# Shaping a nanobody interface on a bacterial pyrophosphokinase

The surface covered by this nanobody (VHH) spans several β-strands, the neighbouring helices and the C-terminus of 2-amino-4-hydroxy-6-hydroxymethyldihydropteridine pyrophosphokinase from Prevotellaceae. It mixes aromatic and aliphatic side chains with polar and basic ones.

Target sequence: MDSSNQFLLLSLGTNNEQVKHMDDAQKYIDQAFTNVRYSKCIWTAPVGGGTNLYLNRLAVTSTALSYDKVVEITKDIERRLGRMAEDKRRHRVPIDIDVLQLGQSVYHDKDWQRQYVKQLLSDIGL

Starting nanobody: QVQLVESGGGLVQAGGSLRLSCAASGSTSSGFRMGWYRQAPGKQRELVAAIIALVFKKYADSVKGRFTLSRDNAKNTVYLQMNSLKPEDTAVYYCNVDNFRNYWGQGTQVTVSS

Structure prediction before any mutation:
Amino acid sequence: MDSSNQFLLLSLGTNNEQVKHMDDAQKYIDQAFTNVRYSKCIWTAPVGGGTNLYLNRLAVTSTALSYDKVVEITKDIERRLGRMAEDKRRHRVPIDIDVLQLGQSVYHDKDWQRQYVKQLLSDIGL
Amino acid sequence: QVQLVESGGGLVQAGGSLRLSCAASGSTSSGFRMGWYRQAPGKQRELVAAIIALVFKKYADSVKGRFTLSRDNAKNTVYLQMNSLKPEDTAVYYCNVDNFRNYWGQGTQVTVSS
């Protein structure tokens, strides 16, 4: 047991080819991290002015990597799945992968208050 | 290895209060889930309260509003403040930590007399 490992909680969201992109993102995450536990998926209402539903999922694993290194990995996955700057203007999100927690640090405070996040936390945590 | 040290159980009259403590030690300090389960005689172990991912708290419906779960990150300790206790709360209370594996304390008896 590596005592330097800390819990990493990721939030995955997609509003474009949602099942495919979620599956692909999961494959990349499984290659980058070990023993990843996933929540169920949930469909949520469009945000950011678009009309496409989001598919959301949480993932938890452990890592000794720094926050900056984890973000490098998640950004690389986002790029591999075709995220481009113009997609934001068209309200298309092939995949977003956000760090909600690494070790004792919590990120994206507003996301923790969203009902779908609370629902998925109950699913993955219990 | 994670070791769990429970304290704070005992006998209390209905309407009273108790505070349970569970200190986690070993190779990892905080789990993804830390909390309390309980088991009454002849019943299955049930969730009482848990903190998931540091900040999200989940309570069983039967204890919501009466029990409060809190954590001291510096001491890797979780607390369960149990107020307005009822005879139905009588059980062995087990500390639980999910840190790649599920770890359980040995249990502390809470008895609420009418």

Numbering is sequential along each chain and follows no antibody scheme. On the target, F7, V60, S62 and Q101 lie in strands, W112, K118, L121, S122 and G125 in helices, and R37, Q104 and L126 in loops. Each round mutates the parent, the best design so far. All structures and binding outcomes are computed predictions, untested by experiment.

## 1. S30F/L54G

Binder S30, in CDR1, hydrogen-bonds to target Q104, while L54, in CDR2, rests against target Q101 and Q104. With S30F/L54G, predicted binding comes out far weaker than for the parent. The variant cannot be placed reliably on the target. The lost hydroxyl, the added ring or a more flexible CDR2 could each be responsible.

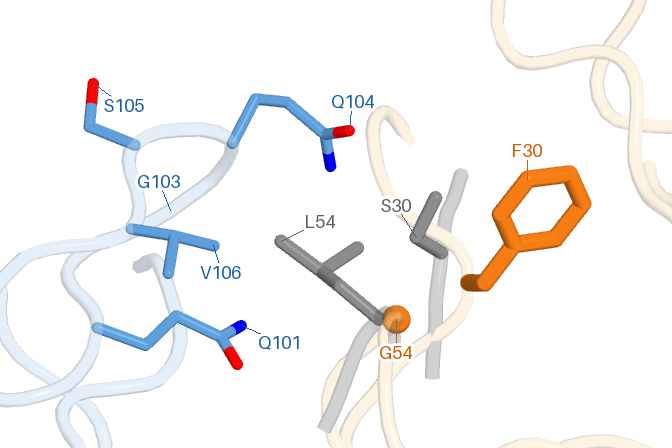
S30F/L54G laid onto the parent's pose near target Q101 and Q104, with old side chains in gray, new ones in orange and target residues in blue. Here and below, any dashes link polar atoms that lie close in one sampled model; the description keeps to bonds found in a majority of the models.

## 2. V55E

Binder V55, in CDR2, lies against target W112. The V55E substitution sharply reduces predicted affinity, and no dependable binding geometry emerges. In this parent, the interface may be unable to spare a nonpolar contact with the indole ring.

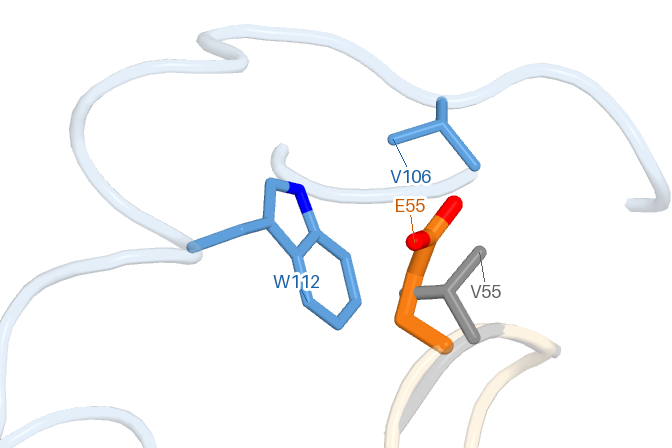
V55E beside target V106 and W112.

## 3. F32W/F56W

Binder F32, in CDR1, contacts target F7, V60, I124 and G125, and F56, in CDR2, covers target K118, L121 and S122. Variant F32W/F56W is predicted to be strongly affinity-lowering, and its placement is uncertain. One or both sites may lack room for the larger tryptophan.

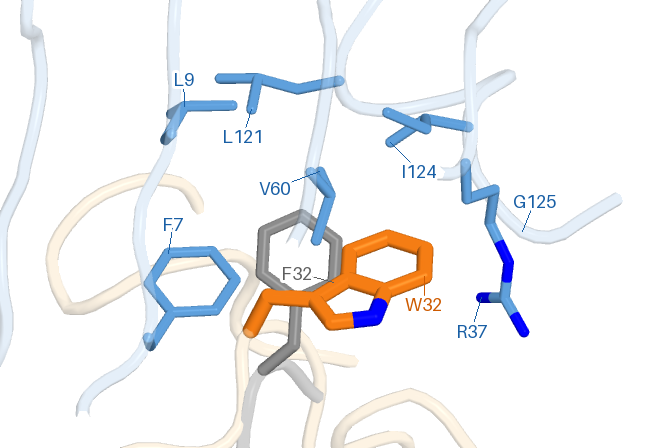
F32W among target F7, V60, I124 and G125.

## 4. A53L

The methyl group of binder A53, in CDR2, meets target W112. With A53L, modelled binding comes out much weaker than for the parent. No convincing complex forms, possibly because leucine props apart surfaces that alanine allows to approach closely.

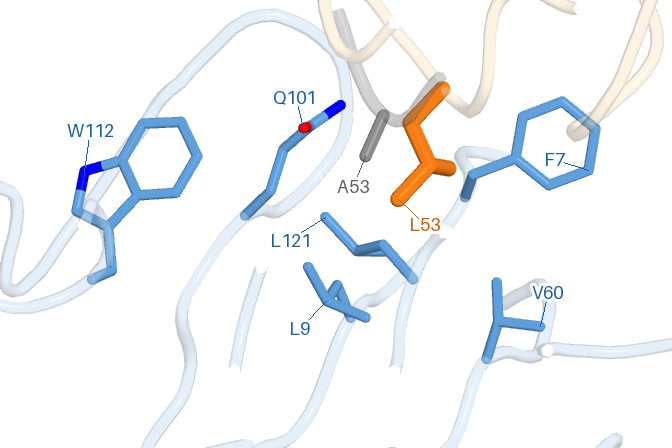
A53L with target F7, Q101, W112 and L121.

## 5. G31I

Binder G31, in CDR1, only grazes target F7. The G31I substitution enhances predicted affinity and is carried forward.

Isoleucine also makes little contact with F7, but binder S29 gains a backbone-to-backbone hydrogen bond with that residue, while binder F32 loses contact with target V60 and I124. The benefit is probably indirect: a β-branched residue restricts the backbone far more than glycine and may hold CDR1 in a shape that pairs with the target strand.

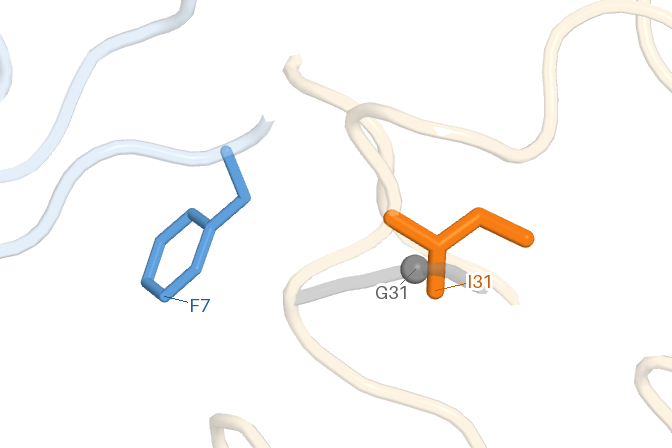
G31I beside target F7.

## 6. K58E/D98N

Binder K58, in CDR2, leans on target L126, and D98, in CDR3, forms a salt bridge with target R37. Variant K58E/D98N is computed to be strongly affinity-lowering, with no well-defined bound position. Neutral asparagine cannot keep the salt bridge, which is a plausible cause, although the charge reversal at 58 may contribute.

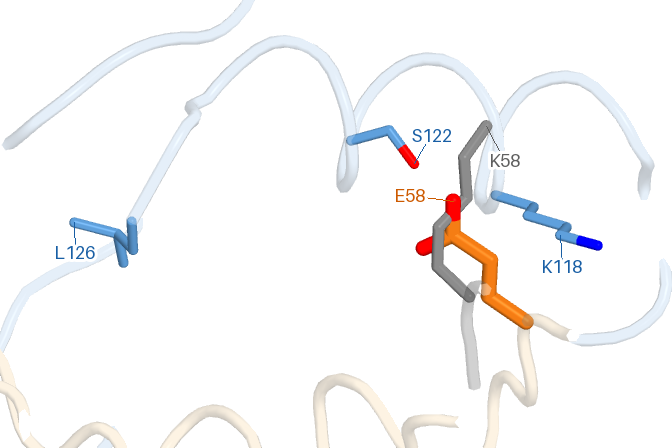
K58E near target K118, S122 and L126.

## 7. A53T

In the current parent, binder A53 touches both F7 and W112 of the target. With A53T, predicted binding comes out weaker than for the parent.

Threonine keeps both contacts, and binder S29 gains a hydrogen bond to the backbone of target N5, but binder L54 loses its backbone hydrogen bond to target Q101. Together with A53L, this suggests that extra bulk at 53 displaces the adjoining backbone.

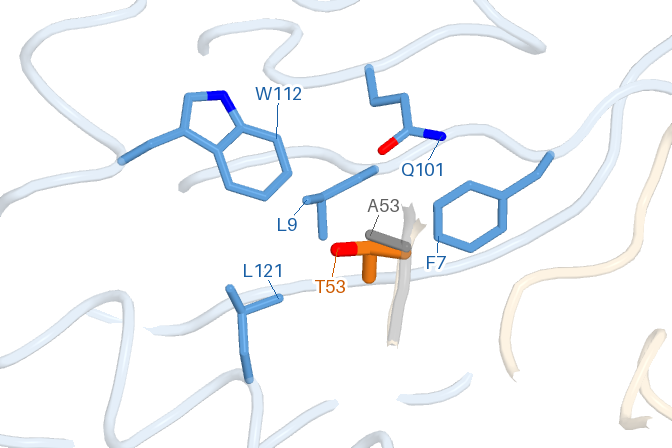
A53T among target F7, Q101 and W112.

## 8. D98V

This round changes binder D98, the salt-bridge partner of target R37, on its own. The D98V substitution greatly reduces predicted affinity, leaving the binding mode unresolved. Valine offers the arginine neither a charge nor a side-chain hydrogen bond, and both variants tried here are consistent with a need for the carboxylate.

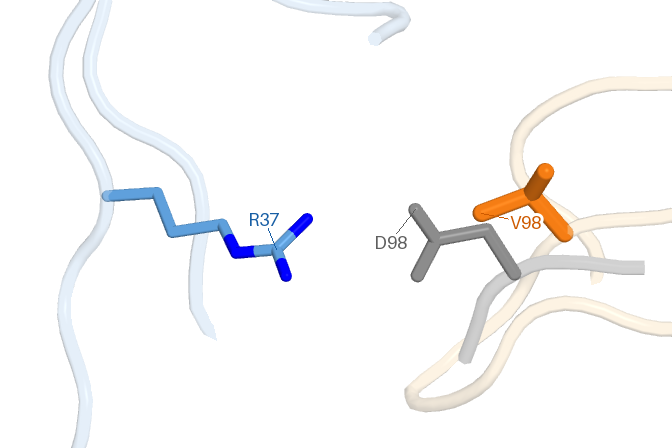
D98V beside target R37.

## 9. V55E

Binder V55 still contacts target W112, now in a parent carrying G31I. Variant V55E is predicted to be affinity-enhancing and becomes the parent.

E55 has no persistent contact with the target. Elsewhere, binder S30 meets target Q6, binder F32 trades target R37 for V60 and I124, and binder L54 no longer nestles against target Q101. The contacts do not clearly explain the reversal from round 2. Perhaps a better-anchored CDR1 makes the valine dispensable and lets glutamate face solvent. The same mutation can evidently have opposite predicted effects in parents one residue apart.

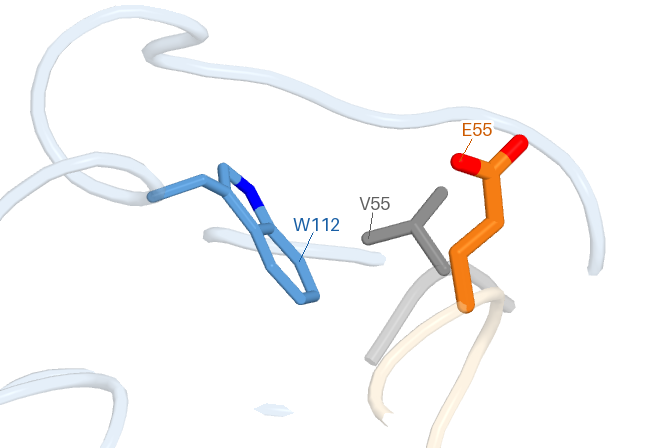
V55E near target W112.

## 10. F32Y

Binder F32 now sits among target F7, V60, I124 and G125. With F32Y, computed binding comes out far weaker than for the parent.

Tyrosine keeps F7 but leaves the others to contact and hydrogen-bond with target R37. Binder F100 gains a backbone hydrogen bond to R37, and binder S30 loses target Q6. The hydroxyl seems to steer the ring out of a nonpolar site, at a cost the new hydrogen bonds do not repay.

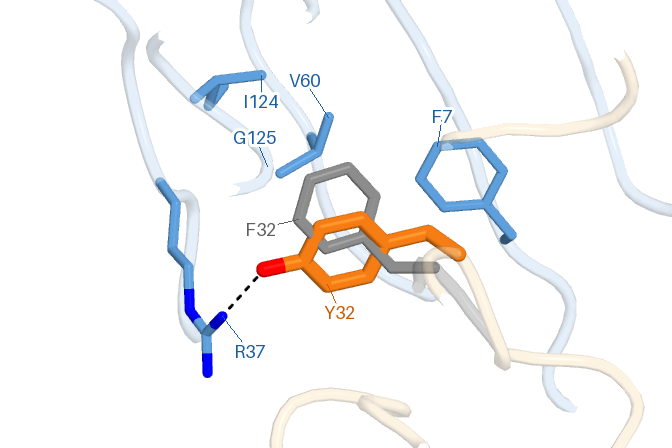
F32Y with target F7, R37, V60 and I124.

## 11. I52Y/N99M

Binder I52, in CDR2, lies over target G125, whereas N99, in CDR3, has no lasting target contact. The I52Y/N99M substitutions severely reduce predicted affinity, and the complex is poorly defined. Tyrosine may be too large beside the target backbone, but an effect of methionine on CDR3 cannot be excluded.

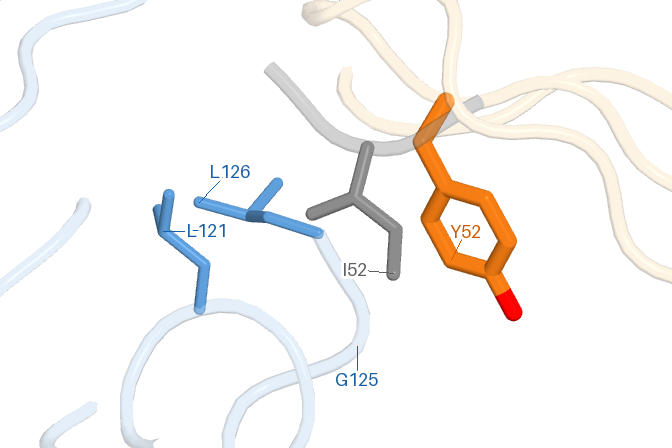
I52Y near target L121, G125 and L126.

## 12. R33S

Binder R33, in CDR1, hydrogen-bonds to the backbone of target G125. Variant R33S is modelled as strongly affinity-lowering. Serine merely brushes G125 and is probably too short to replace arginine as a donor to the carbonyl at this helix end.

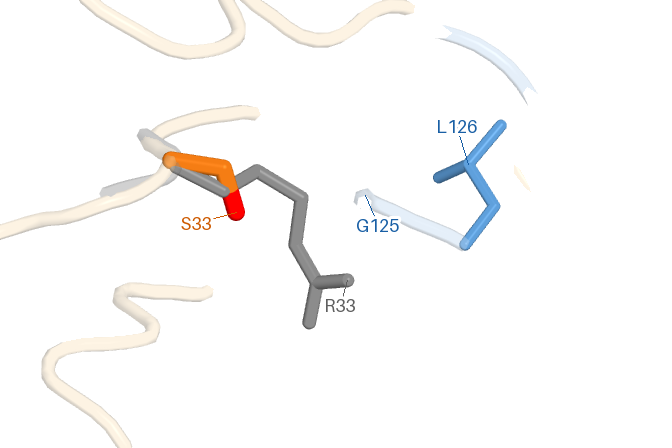
R33S beside target G125 and L126.

## 13. F100D

Binder F100, in CDR3, spreads across target F7, R37, V60, T61 and S62. With F100D, predicted binding comes out far weaker than for the parent, and no trustworthy pose is found. Although aspartate could in principle pair with R37, this broad patch appears to need the flat, nonpolar face of a ring.

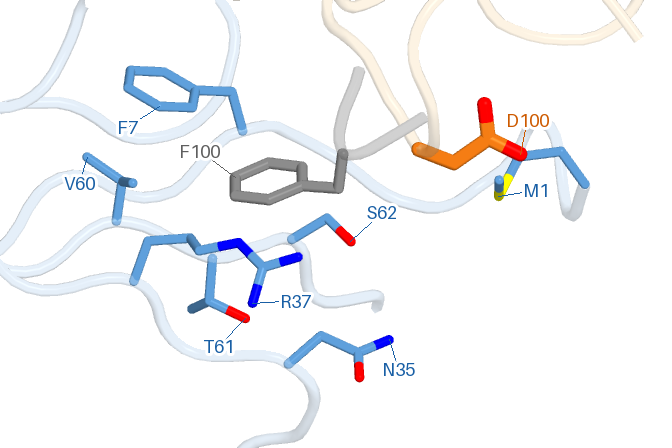
F100D laid onto the parent's pose near target F7, R37, V60, T61 and S62.

## 14. L54V

Binder L54 contacts target V106 and hydrogen-bonds through its backbone to target Q101. The L54V substitution is roughly neutral with respect to predicted affinity, so the parent is retained. Valine preserves both interactions and also reaches target W112. The tolerance plausibly arises because a smaller aliphatic residue can supply the same backbone bond.

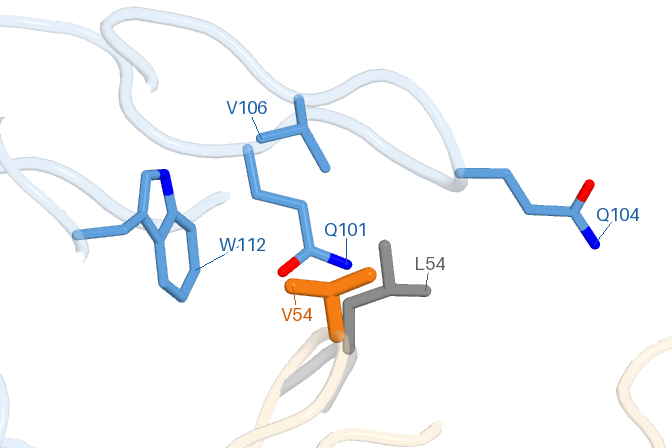
L54V with target Q101, V106 and W112.

## 15. I52N

Binder I52, which covers target G125, now changes alone. Variant I52N is predicted to be strongly affinity-lowering.

Asparagine hydrogen-bonds to the G125 backbone and touches target L126, and the surrounding contacts shift. Binder F32 exchanges target I124 for L126, binder L54 gains W112 and L121, and binder A53 and F56 lose W112 and K118, respectively. An aliphatic residue at 52 may seat CDR2 in a way that a polar one cannot.

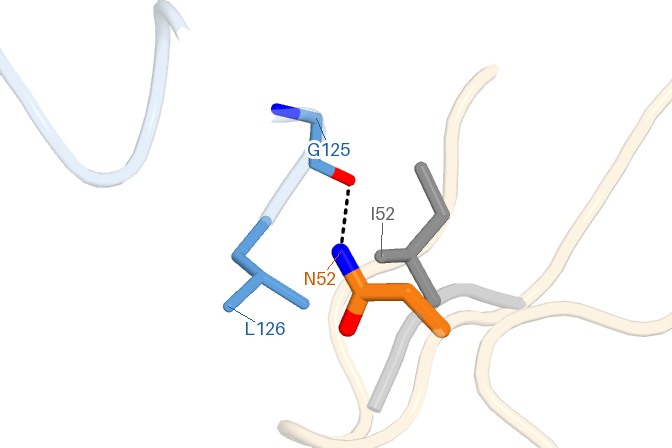
I52N near target G125 and L126, with the parent laid onto the new pose.

## 16. S27R/K58V

Binder S27, in CDR1, skims target M1 and D2, while binder K58 hydrogen-bonds to target S122 and contacts L126. With S27R/K58V, predicted binding comes out stronger than for the parent, and both mutations are carried forward.

R27 makes only glancing contact with target N5. V58 keeps L126 without the hydrogen bond, and binder F32 regains target R37. Valine may suit the terminal leucine better than a flexible, charged lysine does, but neither mutation is tested alone.

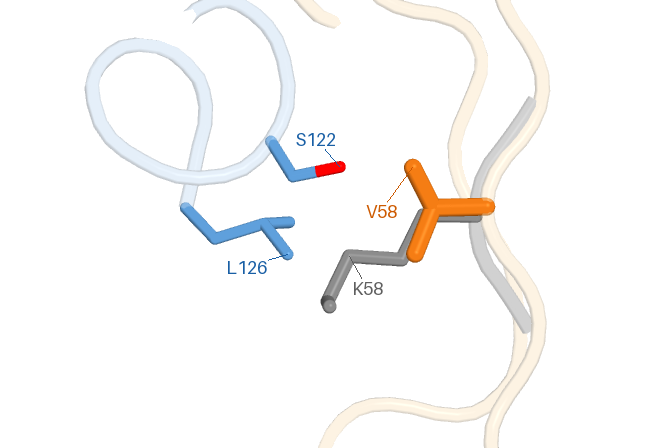
K58V beside target S122 and L126.

## 17. G26L/I31W

In CDR1, binder G26 has no stable target contact, and I31 lightly touches target F7. The G26L/I31W substitutions greatly reduce computed affinity.

Neither new side chain adds contact, while binder S29 loses its packing against target Q6 and binder F32 loses target R37. A change in loop shape is a likely cause, whether from removing glycine or from accommodating tryptophan.

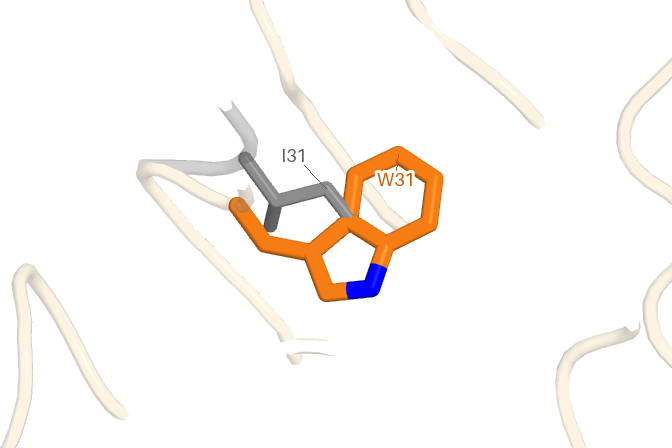
I31W, with no target residue close enough to be drawn.

## 18. F32V/F100L

Binder F32 and F100 both contact target F7 and R37; F100 also covers V60, T61 and S62 and makes a backbone hydrogen bond to R37. Variant F32V/F100L is predicted to be strongly affinity-lowering.

V32 retains only F7, and L100 only its packing with R37 and T61, although binder S29 gains a hydrogen bond to the backbone of target N5. The smaller side chains apparently cover too little surface, though their separate costs are unknown.

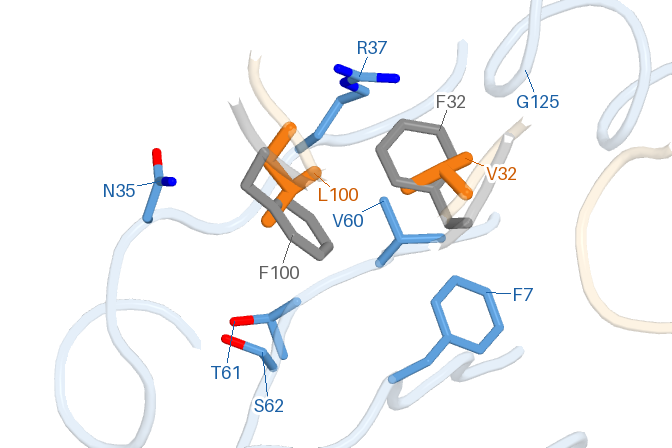
F32V/F100L with target F7, R37, V60, T61 and S62.

## 19. I31M/R33N

Binder I31 sits at the fringe of target F7, and binder R33 hydrogen-bonds to the backbone of target G125. With I31M/R33N, modelled binding comes out far weaker than for the parent, and the bound orientation is uncertain. Shortening residue 33 could suffice, as R33S suggests, though methionine may also loosen CDR1.

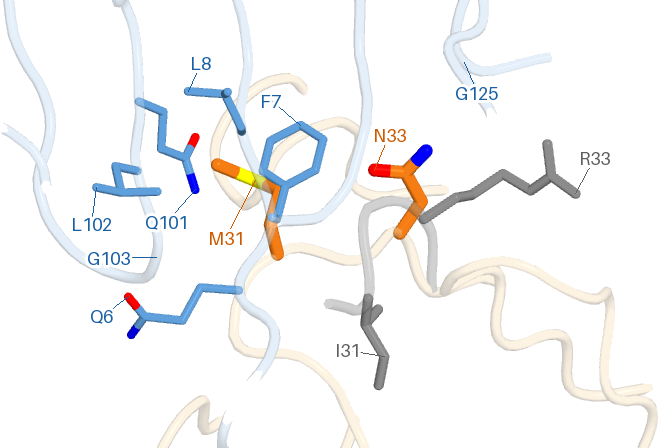
I31M/R33N laid onto the parent's pose near target Q6, F7 and G125.

## The resulting design and what the target favors

The best design is the parent established in round 16, S27R/G31I/V55E/K58V. It has a confidently modelled interface and is predicted to bind far better than the starting nanobody.

Final sequence: QVQLVESGGGLVQAGGSLRLSCAASGRTSSIFRMGWYRQAPGKQRELVAAIIALEFKVYADSVKGRFTLSRDNAKNTVYLQMNSLKPEDTAVYYCNVDNFRNYWGQGTQVTVSS

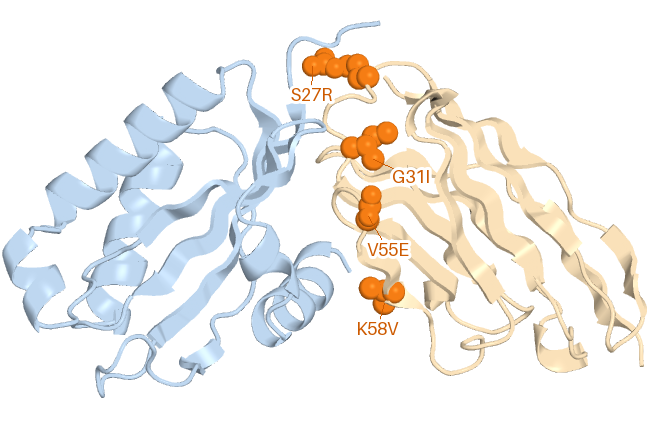
The final complex, with the target in pale blue, the binder in pale orange and the side chains of S27R/G31I/V55E/K58V as orange spheres.

The predictions favor phenylalanine at binder positions 32 and 100, around target F7 and R37, supported by an acidic D98 opposite R37 and a long donor, R33, reaching the backbone of target G125. In CDR2 they favor aliphatic I52 by the target's C-terminus, a small A53 against target F7 and W112, and leucine or valine at 54, with its backbone bonded to target Q101. Binder F56 covers the helix at target K118, L121 and S122, while framework L47 and CDR2 V58 meet target L126, though none of these binder positions is probed alone.

The predicted gains come from the margins of this core: isoleucine at 31, glutamate at 55 once I31 is present, and R27 together with V58. The predictions disfavor added bulk at 53, a polar residue at 52, a hydroxyl on the ring at 32, a shortened residue 33, and loss of the charge at 98 or the ring at 100. They also caution against accepting a new hydrogen bond at the expense of established nonpolar packing.